# Fitting a helical binder to a DUF551 protein

How do you cover a greasy surface that has polar groups scattered through it? That was the problem on this DUF551 domain-containing protein from Moraxella bovis, where a mostly helical site mixed leucines and isoleucines with asparagines and aspartates. Every structure and binding effect here was computed, not measured.

The target sequence: MNKIIQNLKITNELLFFICNKNNISLGTLLNDNGACIQDIIDDNNILISSGGWIDIKDGGFDDGQEILITDGKEVWTDTVMFDCSDNDYYIYFDGGSNPETVTHWQPKPEPPKE

The starting binder, 75 residues long: SKTLEMFRRQLPRLLALQRQQAAKARARGDEELASNLERQADELQDKADRPDADAETLSDLQRQVLEIVTEAFQQ

Structure prediction before any mutation:
């Protein structure tokens, strides 16, 4: 997610740059479906402003990564592990969190700078 | 998931912008740039259409499209 949020911020910056440099309106339609550049920026900002919470089913974490997780009520950390048994591939949490109750995750934030 | 649905909605729109730049390049006679932009868009579309593409991959492809479009506007 940190990389996803970073990419979304860069995407918005590039869209603003392109529009300002070339006098393109943010309301300019990108295709026949009526989508415009502002729609993309608004969607990206929704995810950026959600604090970067990612549906656990979307993945994006690495084996052994310590992440923030939530069940919708509390937030805590655990380490996500990948298990490739002979019959199946699934995730579990080394600290004992129940993967069926965890709904969202995000990377641990970097510490604040002074 | 909502994040994957968002990227799958956005990426064709951004690729359309890249293909518009190819059409503009072809209209001014820059056939090499036009062909390169179209080929790059096809490759990025193929990567985005893979069923195993995850949200990180799609967000990275989206950024790559815009970097290509930005360079095309500067030419």
């Amino acid at each position: 997610m940190n990389k996803i949020i970073q990419n979304l911020k860069i995407t918005n910056e590039l869209l603003f740059f392109i529009c300002n440099k070339n006098n393109i309106s943010l309301g300019t339609l990108l295709n026949d479906n009526g989508a415009c550049i502002q729609d993309i920026i608004d969607d990206n900002n929704i995810l950026i402003s959600s604090g970067g919470w990612i549906d656990i089913k979307d993945g994006g974490f690495d084996d052994g990564q310590e992440i923030l997780i939530t069940d919708g009520k509390e937030v805590w950390t655990d380490t996500v592990m990948f298990d490739c048994s002979d019959n199946d591939y699934y995730i579990y949490f080394d600290g004992g969190s129940n993967p069926e109750t965890v709904t969202h995750w995000q990377p641990k934030p970097e510490p604040p700078k002074e | 998931s909502k994040t994957l649905e968002m990227f799958r909605r956005q990426l064709p729109r951004l690729l359309a912008l890249q293909r518009q730049q190819a059409a503009k390049a072809r209209a001014r006679g820059d056939e090499e740039l036009a062909s390169n932009l179209e080929r790059q868009a096809d490759e990025l579309q193929d990567k985005a259409d893979r069923p195993d593409a995850d949200a990180e991959t799609l967000s990275d492809l989206q950024r790559q499209v815009l970097e290509i479009v930005t360079e095309a506007f500067q030419q």

The binder faced the target with helices 1 and 3. Each variant was made from, and compared with, the best design so far, which I'll call the parent.

## Ser59→Glu

We begin on helix 3, where Ser59 touched target Ile4 and hydrogen-bonded to Asn7. The change hurt predicted binding. No reliable pose emerged; perhaps a long, charged side chain could not fit where serine had.

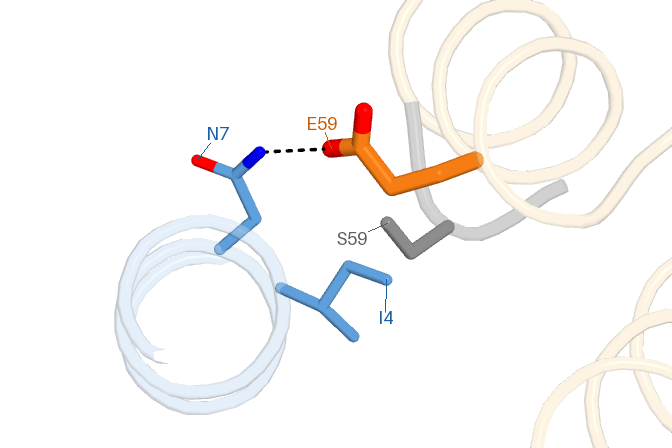
Ser59→Glu beside target Ile4 and Asn7, with the old side chain gray, the new one orange and target residues blue. Only one of the repeated predictions is pictured each time, with dashes for its possible hydrogen bonds; only those that persist from model to model count as bonds in the text.

## Glu67→Ala

Glu67 only grazed target Leu14. With alanine there, the computed outcome was a decline. The binder had no convincing placement, which so marginal a contact does not explain.

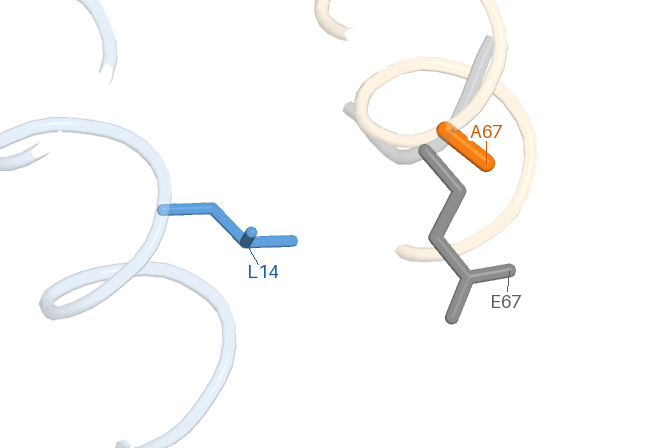
Glu67→Ala near target Leu14.

## Leu17→Phe

On helix 1, Leu17 had no lasting contact with the target. The phenylalanine variant outperformed the parent in predicted binding. Its ring reached target Ile18 and Leu30, probably covering nonpolar surface that leucine had left open. This became the parent.

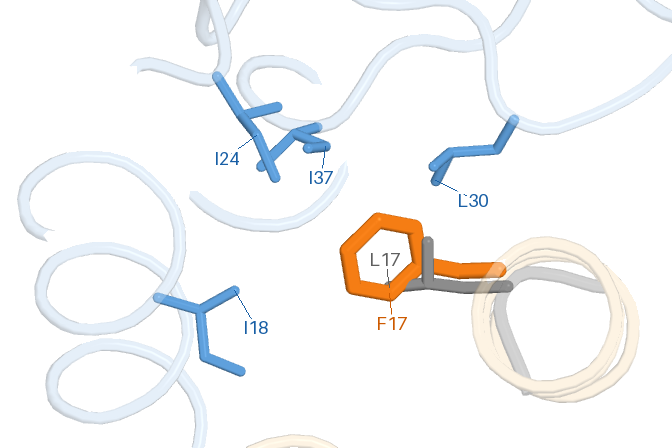
Leu17→Phe among target Ile18, Ile24, Leu30 and Ile37.

## Phe73→Tyr

Late in helix 3, Phe73 rested against target Ile18 and Asn22. Relative to the parent, tyrosine made the modelled interaction neither stronger nor weaker. It kept those partners and added Ile24, but the shared ring apparently sufficed. Phenylalanine stayed.

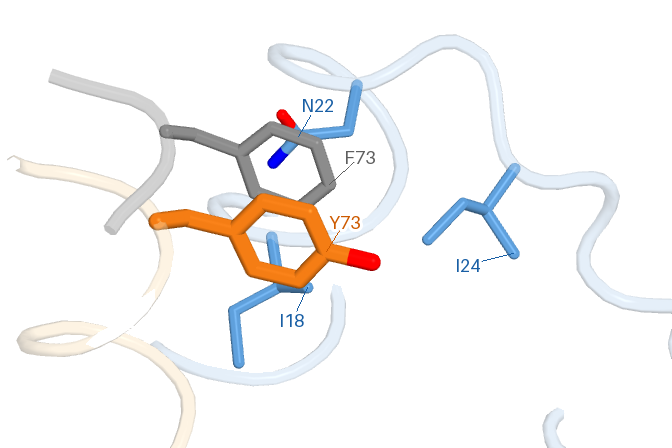
Phe73→Tyr with target Ile18, Asn22 and Ile24.

## Gln10→Asp

Gln10, on helix 1, lay against target Ile40 and hydrogen-bonded to Asn44. The thing to know about aspartate here is that it greatly weakened the predicted interaction. No dependable pose remained. Aspartate is shorter, lacks glutamine's hydrogen-bond donor, and probably brought negative charge too near target Asp43.

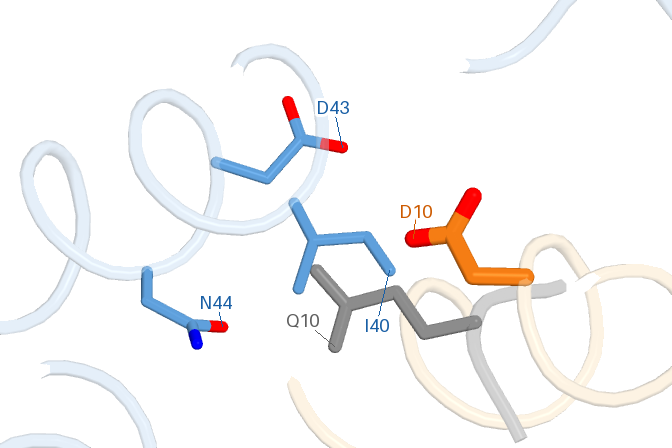
Gln10→Asp, overlaid on the parent's pose, with target Ile40, Asp43 and Asn44.

## Leu66→Ile

Leu66 sat on helix 3 against target Thr11, Leu14 and Leu15. Carrying isoleucine, the binder was essentially unchanged in computed binding. The new residue also reached target Ile18, while binder Phe17 and Val69 lost it, so packing seemed merely redistributed. Leucine stayed.

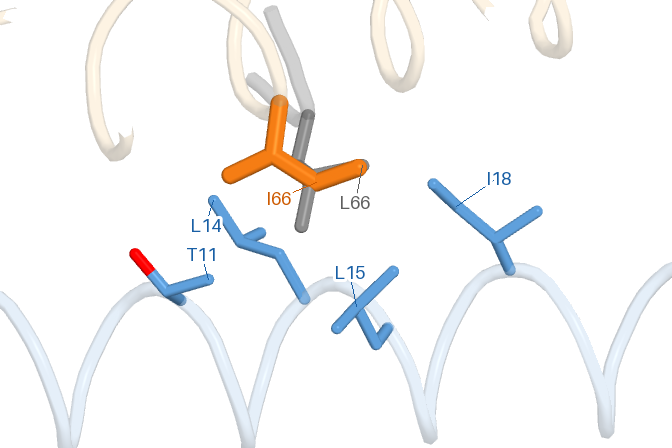
Leu66→Ile against target Thr11, Leu14, Leu15 and Ile18.

## Val69→Ile

A turn further along, Val69 touched target Ile18. The change was neutral for predicted binding. Isoleucine met the same partner, its extra carbon apparently adding little, and valine stayed.

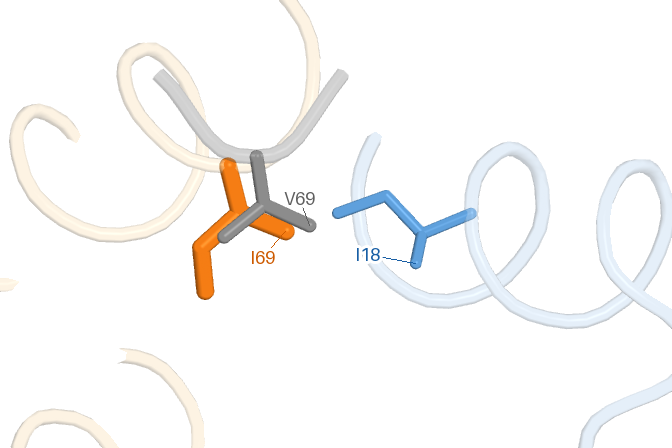
Val69→Ile beside target Ile18.

## Phe7→Ile

Back on helix 1, Phe7 contacted target Ile4 and Leu8. With isoleucine there, the modelled outcome was an improvement. Ile7 met target Leu47 instead, binder Met6 gained Ile46, and binder Gln10 switched its hydrogen bond from Asn44 to Asp43. Although some contacts with target Leu30 were lost, the smaller side chain may have let the helix settle better. This became the parent.

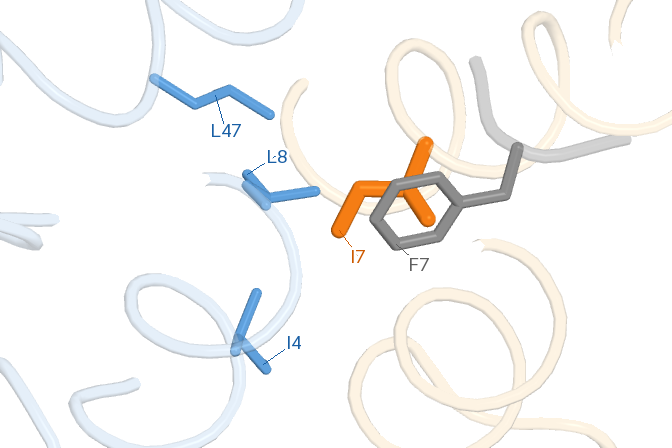
Phe7→Ile with target Ile4, Leu8 and Leu47.

## Glu38→Ser

Glu38 lay on helix 2, away from the interface. The serine variant's predicted binding paralleled the parent's. Serine found no partner either, which probably explains the indifference, and it was not kept.

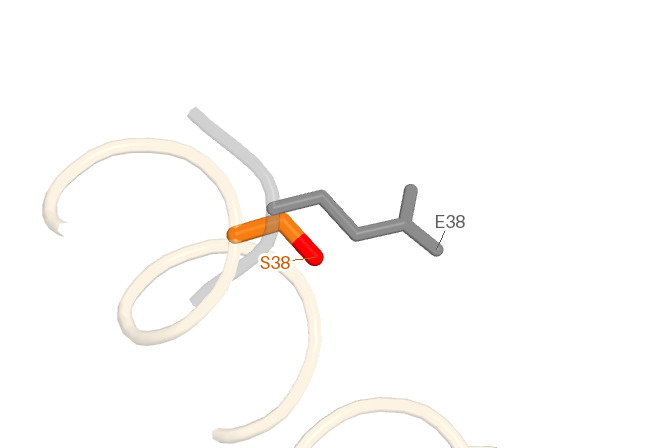
Glu38→Ser, with no target residue close enough to draw.

## Val69→Trp

We return to Val69 and its contact with target Ile18. Relative to the parent, tryptophan made the computed interaction weaker. It still touched Ile18, but binder Leu66 no longer did, and binder Leu14 lost target Leu15. The position apparently had room for isoleucine, while a bulky indole disturbed neighboring packing.

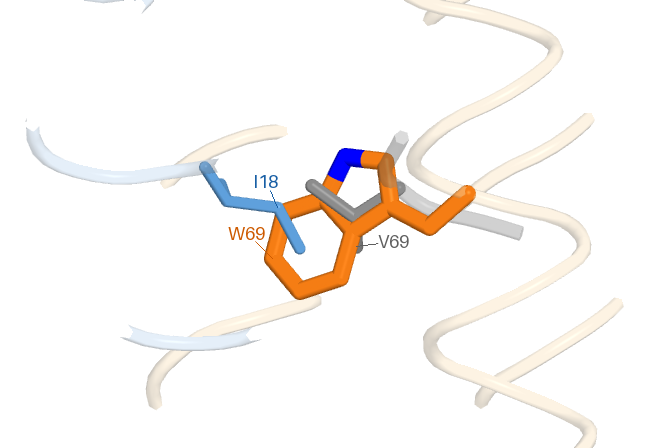
Val69→Trp beside target Ile18.

## Arg63→Lys + Thr70→Leu

On helix 3, Arg63 hydrogen-bonded to target Asn7 and touched Ile10, while Thr70 lay against target Phe17. Together, these changes strengthened the predicted interaction. Lys63 preserved arginine's contacts and added a backbone hydrogen bond with target Thr11. Leu70 covered both Phe17 and Ile18, and binder Gln62 gained contacts with Thr11 and Asn44. Better polar pairing or fuller nonpolar packing could have contributed, but neither change was tested alone. Both entered the parent.

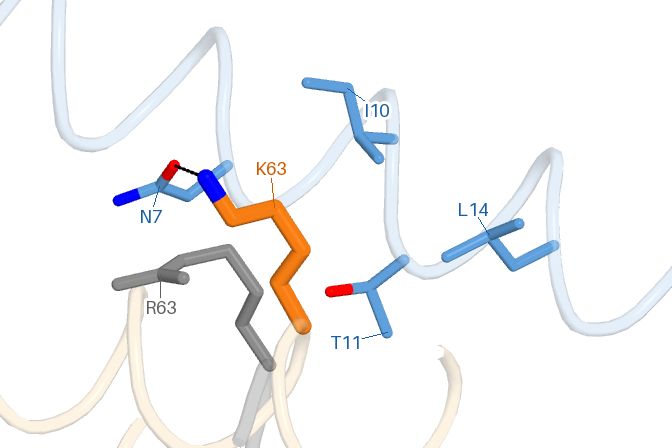
Arg63→Lys with target Asn7, Ile10, Thr11 and Leu14.

## Leu66→Lys

By now, Leu66 touched target Thr11, Leu14, Leu15 and Ile18. Carrying lysine, the binder was severely impaired in modelled binding. No credible pose was found. Since isoleucine had been tolerated, the likely trouble was burying a charge in this greasy patch.

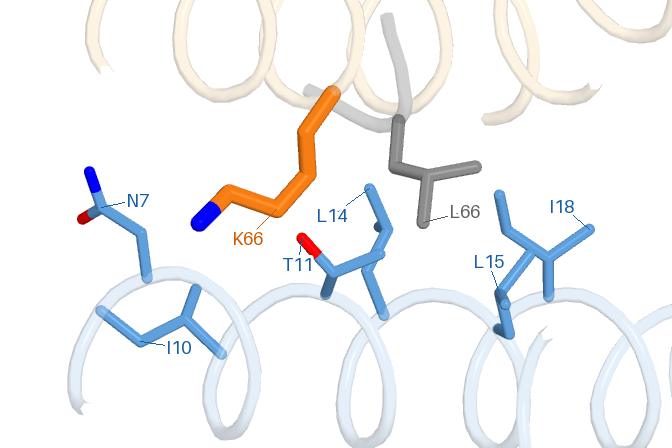
Leu66→Lys among target Asn7, Ile10, Thr11, Leu14, Leu15 and Ile18.

## Leu14→Tyr

The binder's own Leu14, on helix 1, contacted target Leu15 and Ile40. The change hurt predicted binding. Tyrosine kept Ile40, traded Leu15 for Thr11 and hydrogen-bonded to Asn44. However, binder Ala55 and Ser59 lost target Ile4, and Gln62 lost Thr11, suggesting that the ring nudged helix 3 aside.

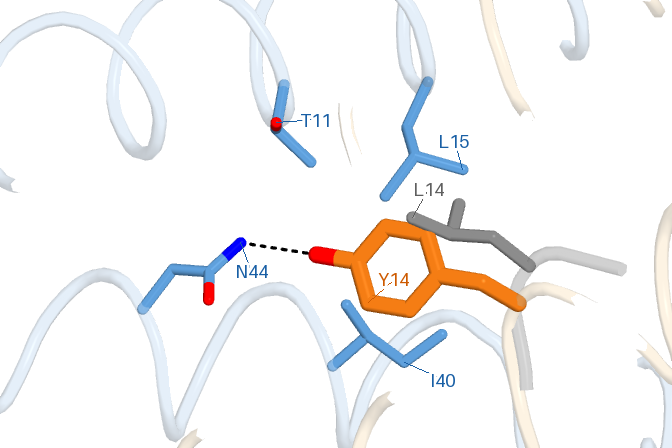
Leu14→Tyr with target Thr11, Leu15, Ile40 and Asn44.

## Ala16→Leu

Ala16, on helix 1, touched Asn31 in a target loop. With leucine there, the computed outcome was a decline. Leucine added target Leu30, but binder Gln10 lost Ile40 and Gln62 lost Thr11. Extra bulk against the loop may have loosened packing elsewhere.

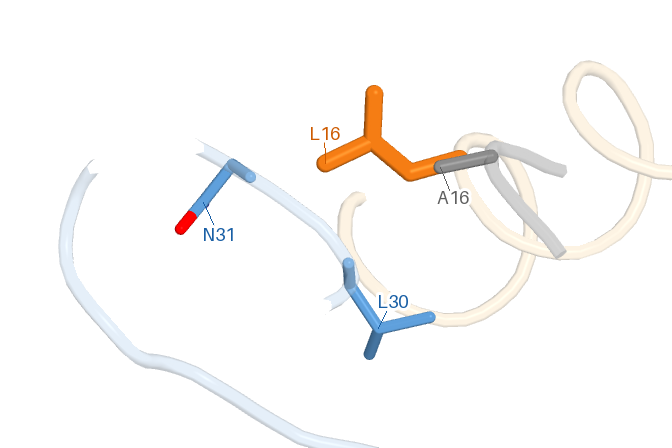
Ala16→Leu beside target Leu30 and Asn31.

## Ser59→Ala

Ser59 still hydrogen-bonded to target Asn7 and lay against Ile4. The alanine variant underperformed the parent in predicted binding. It kept Ile4 but had no hydroxyl to offer Asn7, and binder Lys63 lost its bond with Thr11. Taken with the glutamate result, this suggested a need for something both small and polar.

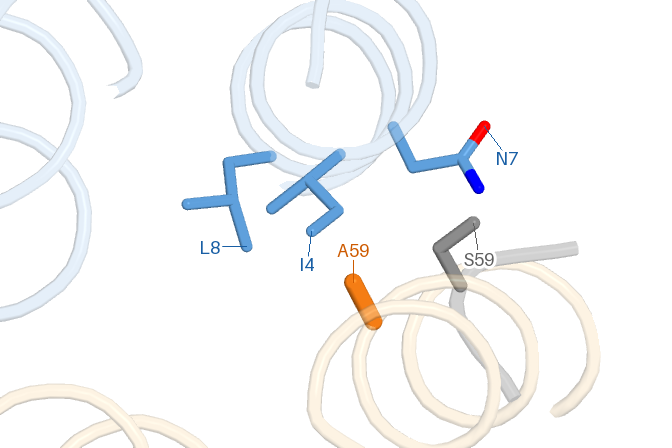
Ser59→Ala with target Ile4, Asn7 and Leu8.

## Arg9→Ala + Ala16→Val

On helix 1, Arg9 formed a salt bridge with target Asp43, and Ala16 touched Asn31. Relative to the parent, the pair made the modelled interaction weaker. The salt bridge vanished, Val16 met Leu30 in place of Asn31, and binder Gln62 lost Thr11 and Asn44. The missing charge, the added bulk or both could have been responsible.

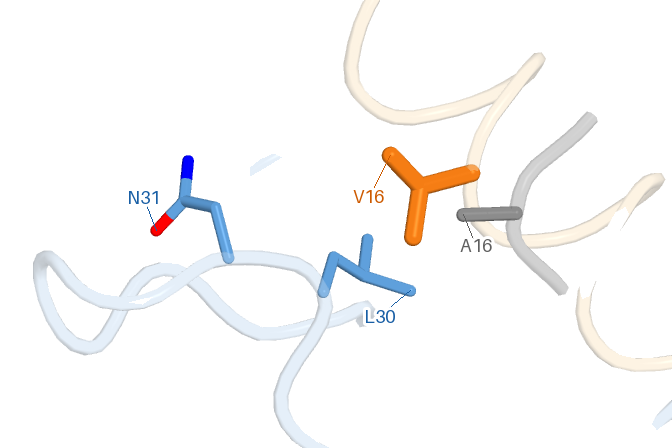
Ala16→Val beside target Leu30 and Asn31.

## Glu56→Pro

Near the start of helix 3, Glu56 touched target Lys3 and sat close to the like-charged Glu110. Proline there greatly weakened the predicted interaction. No trustworthy pose emerged. Any relief from repulsion was perhaps outweighed by losing the Lys3 contact or by proline's rigid ring distorting the backbone.

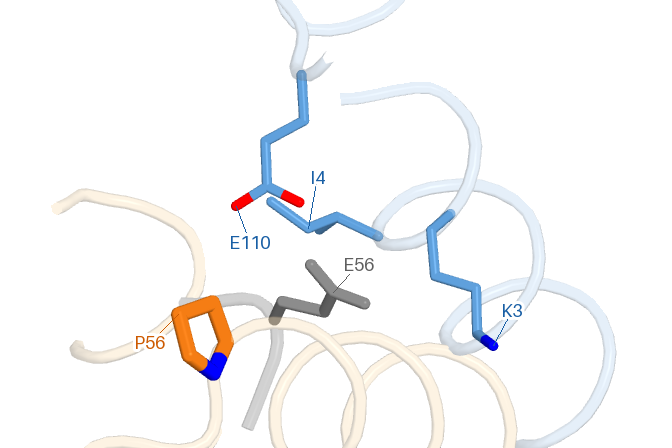
Glu56→Pro, overlaid on the parent's pose, with target Lys3, Ile4 and Glu110.

## Leu17→Phe + Phe7→Ile + Arg63→Lys + Thr70→Leu

These changes made up the best design, which had a confidently modelled interface and far better predicted binding than the start.

Its sequence: SKTLEMIRRQLPRLLAFQRQQAAKARARGDEELASNLERQADELQDKADRPDADAETLSDLQKQVLEIVLEAFQQ

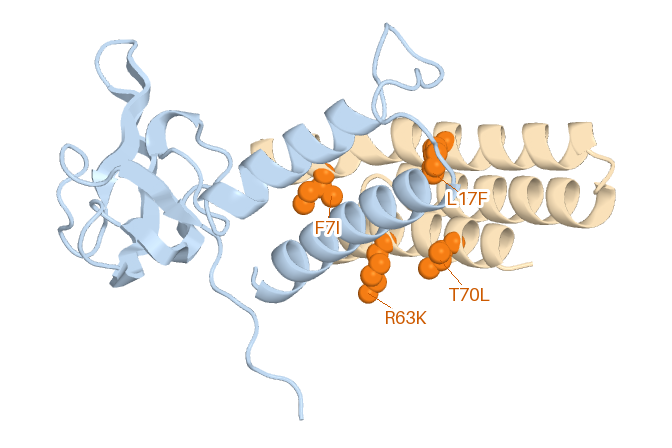
The final complex, with the target pale blue, the binder pale orange and side chains differing from the start as orange spheres.

So what did this target want? The predictions favored nonpolar side chains of the appropriate size. On binder helix 1, that meant isoleucine at 7 against target Leu47, leucine at 14 against Leu15 and Ile40, and phenylalanine at 17 among Ile18, Ile24, Leu30 and Ile37. On helix 3, it meant leucine or isoleucine at 66, valine or isoleucine at 69, and phenylalanine or tyrosine at 73, gathered around target Ile18.

Among polar contacts, they favored binder Ser59 facing target Asn7 and Gln10 facing Asp43. Lys63 and Leu70 were supported only as a pair, and the Arg9 salt bridge looked worth keeping, though it was never tested alone.

The predictions argued against charge at binder position 66, acidic residues at 10 or 59, large rings at 14 or 69, extra bulk at 16, proline at 56 and alanine at 59 or 67. Reaching another target residue was not enough by itself: the favored side chains fitted their own patch while letting both helices stay seated.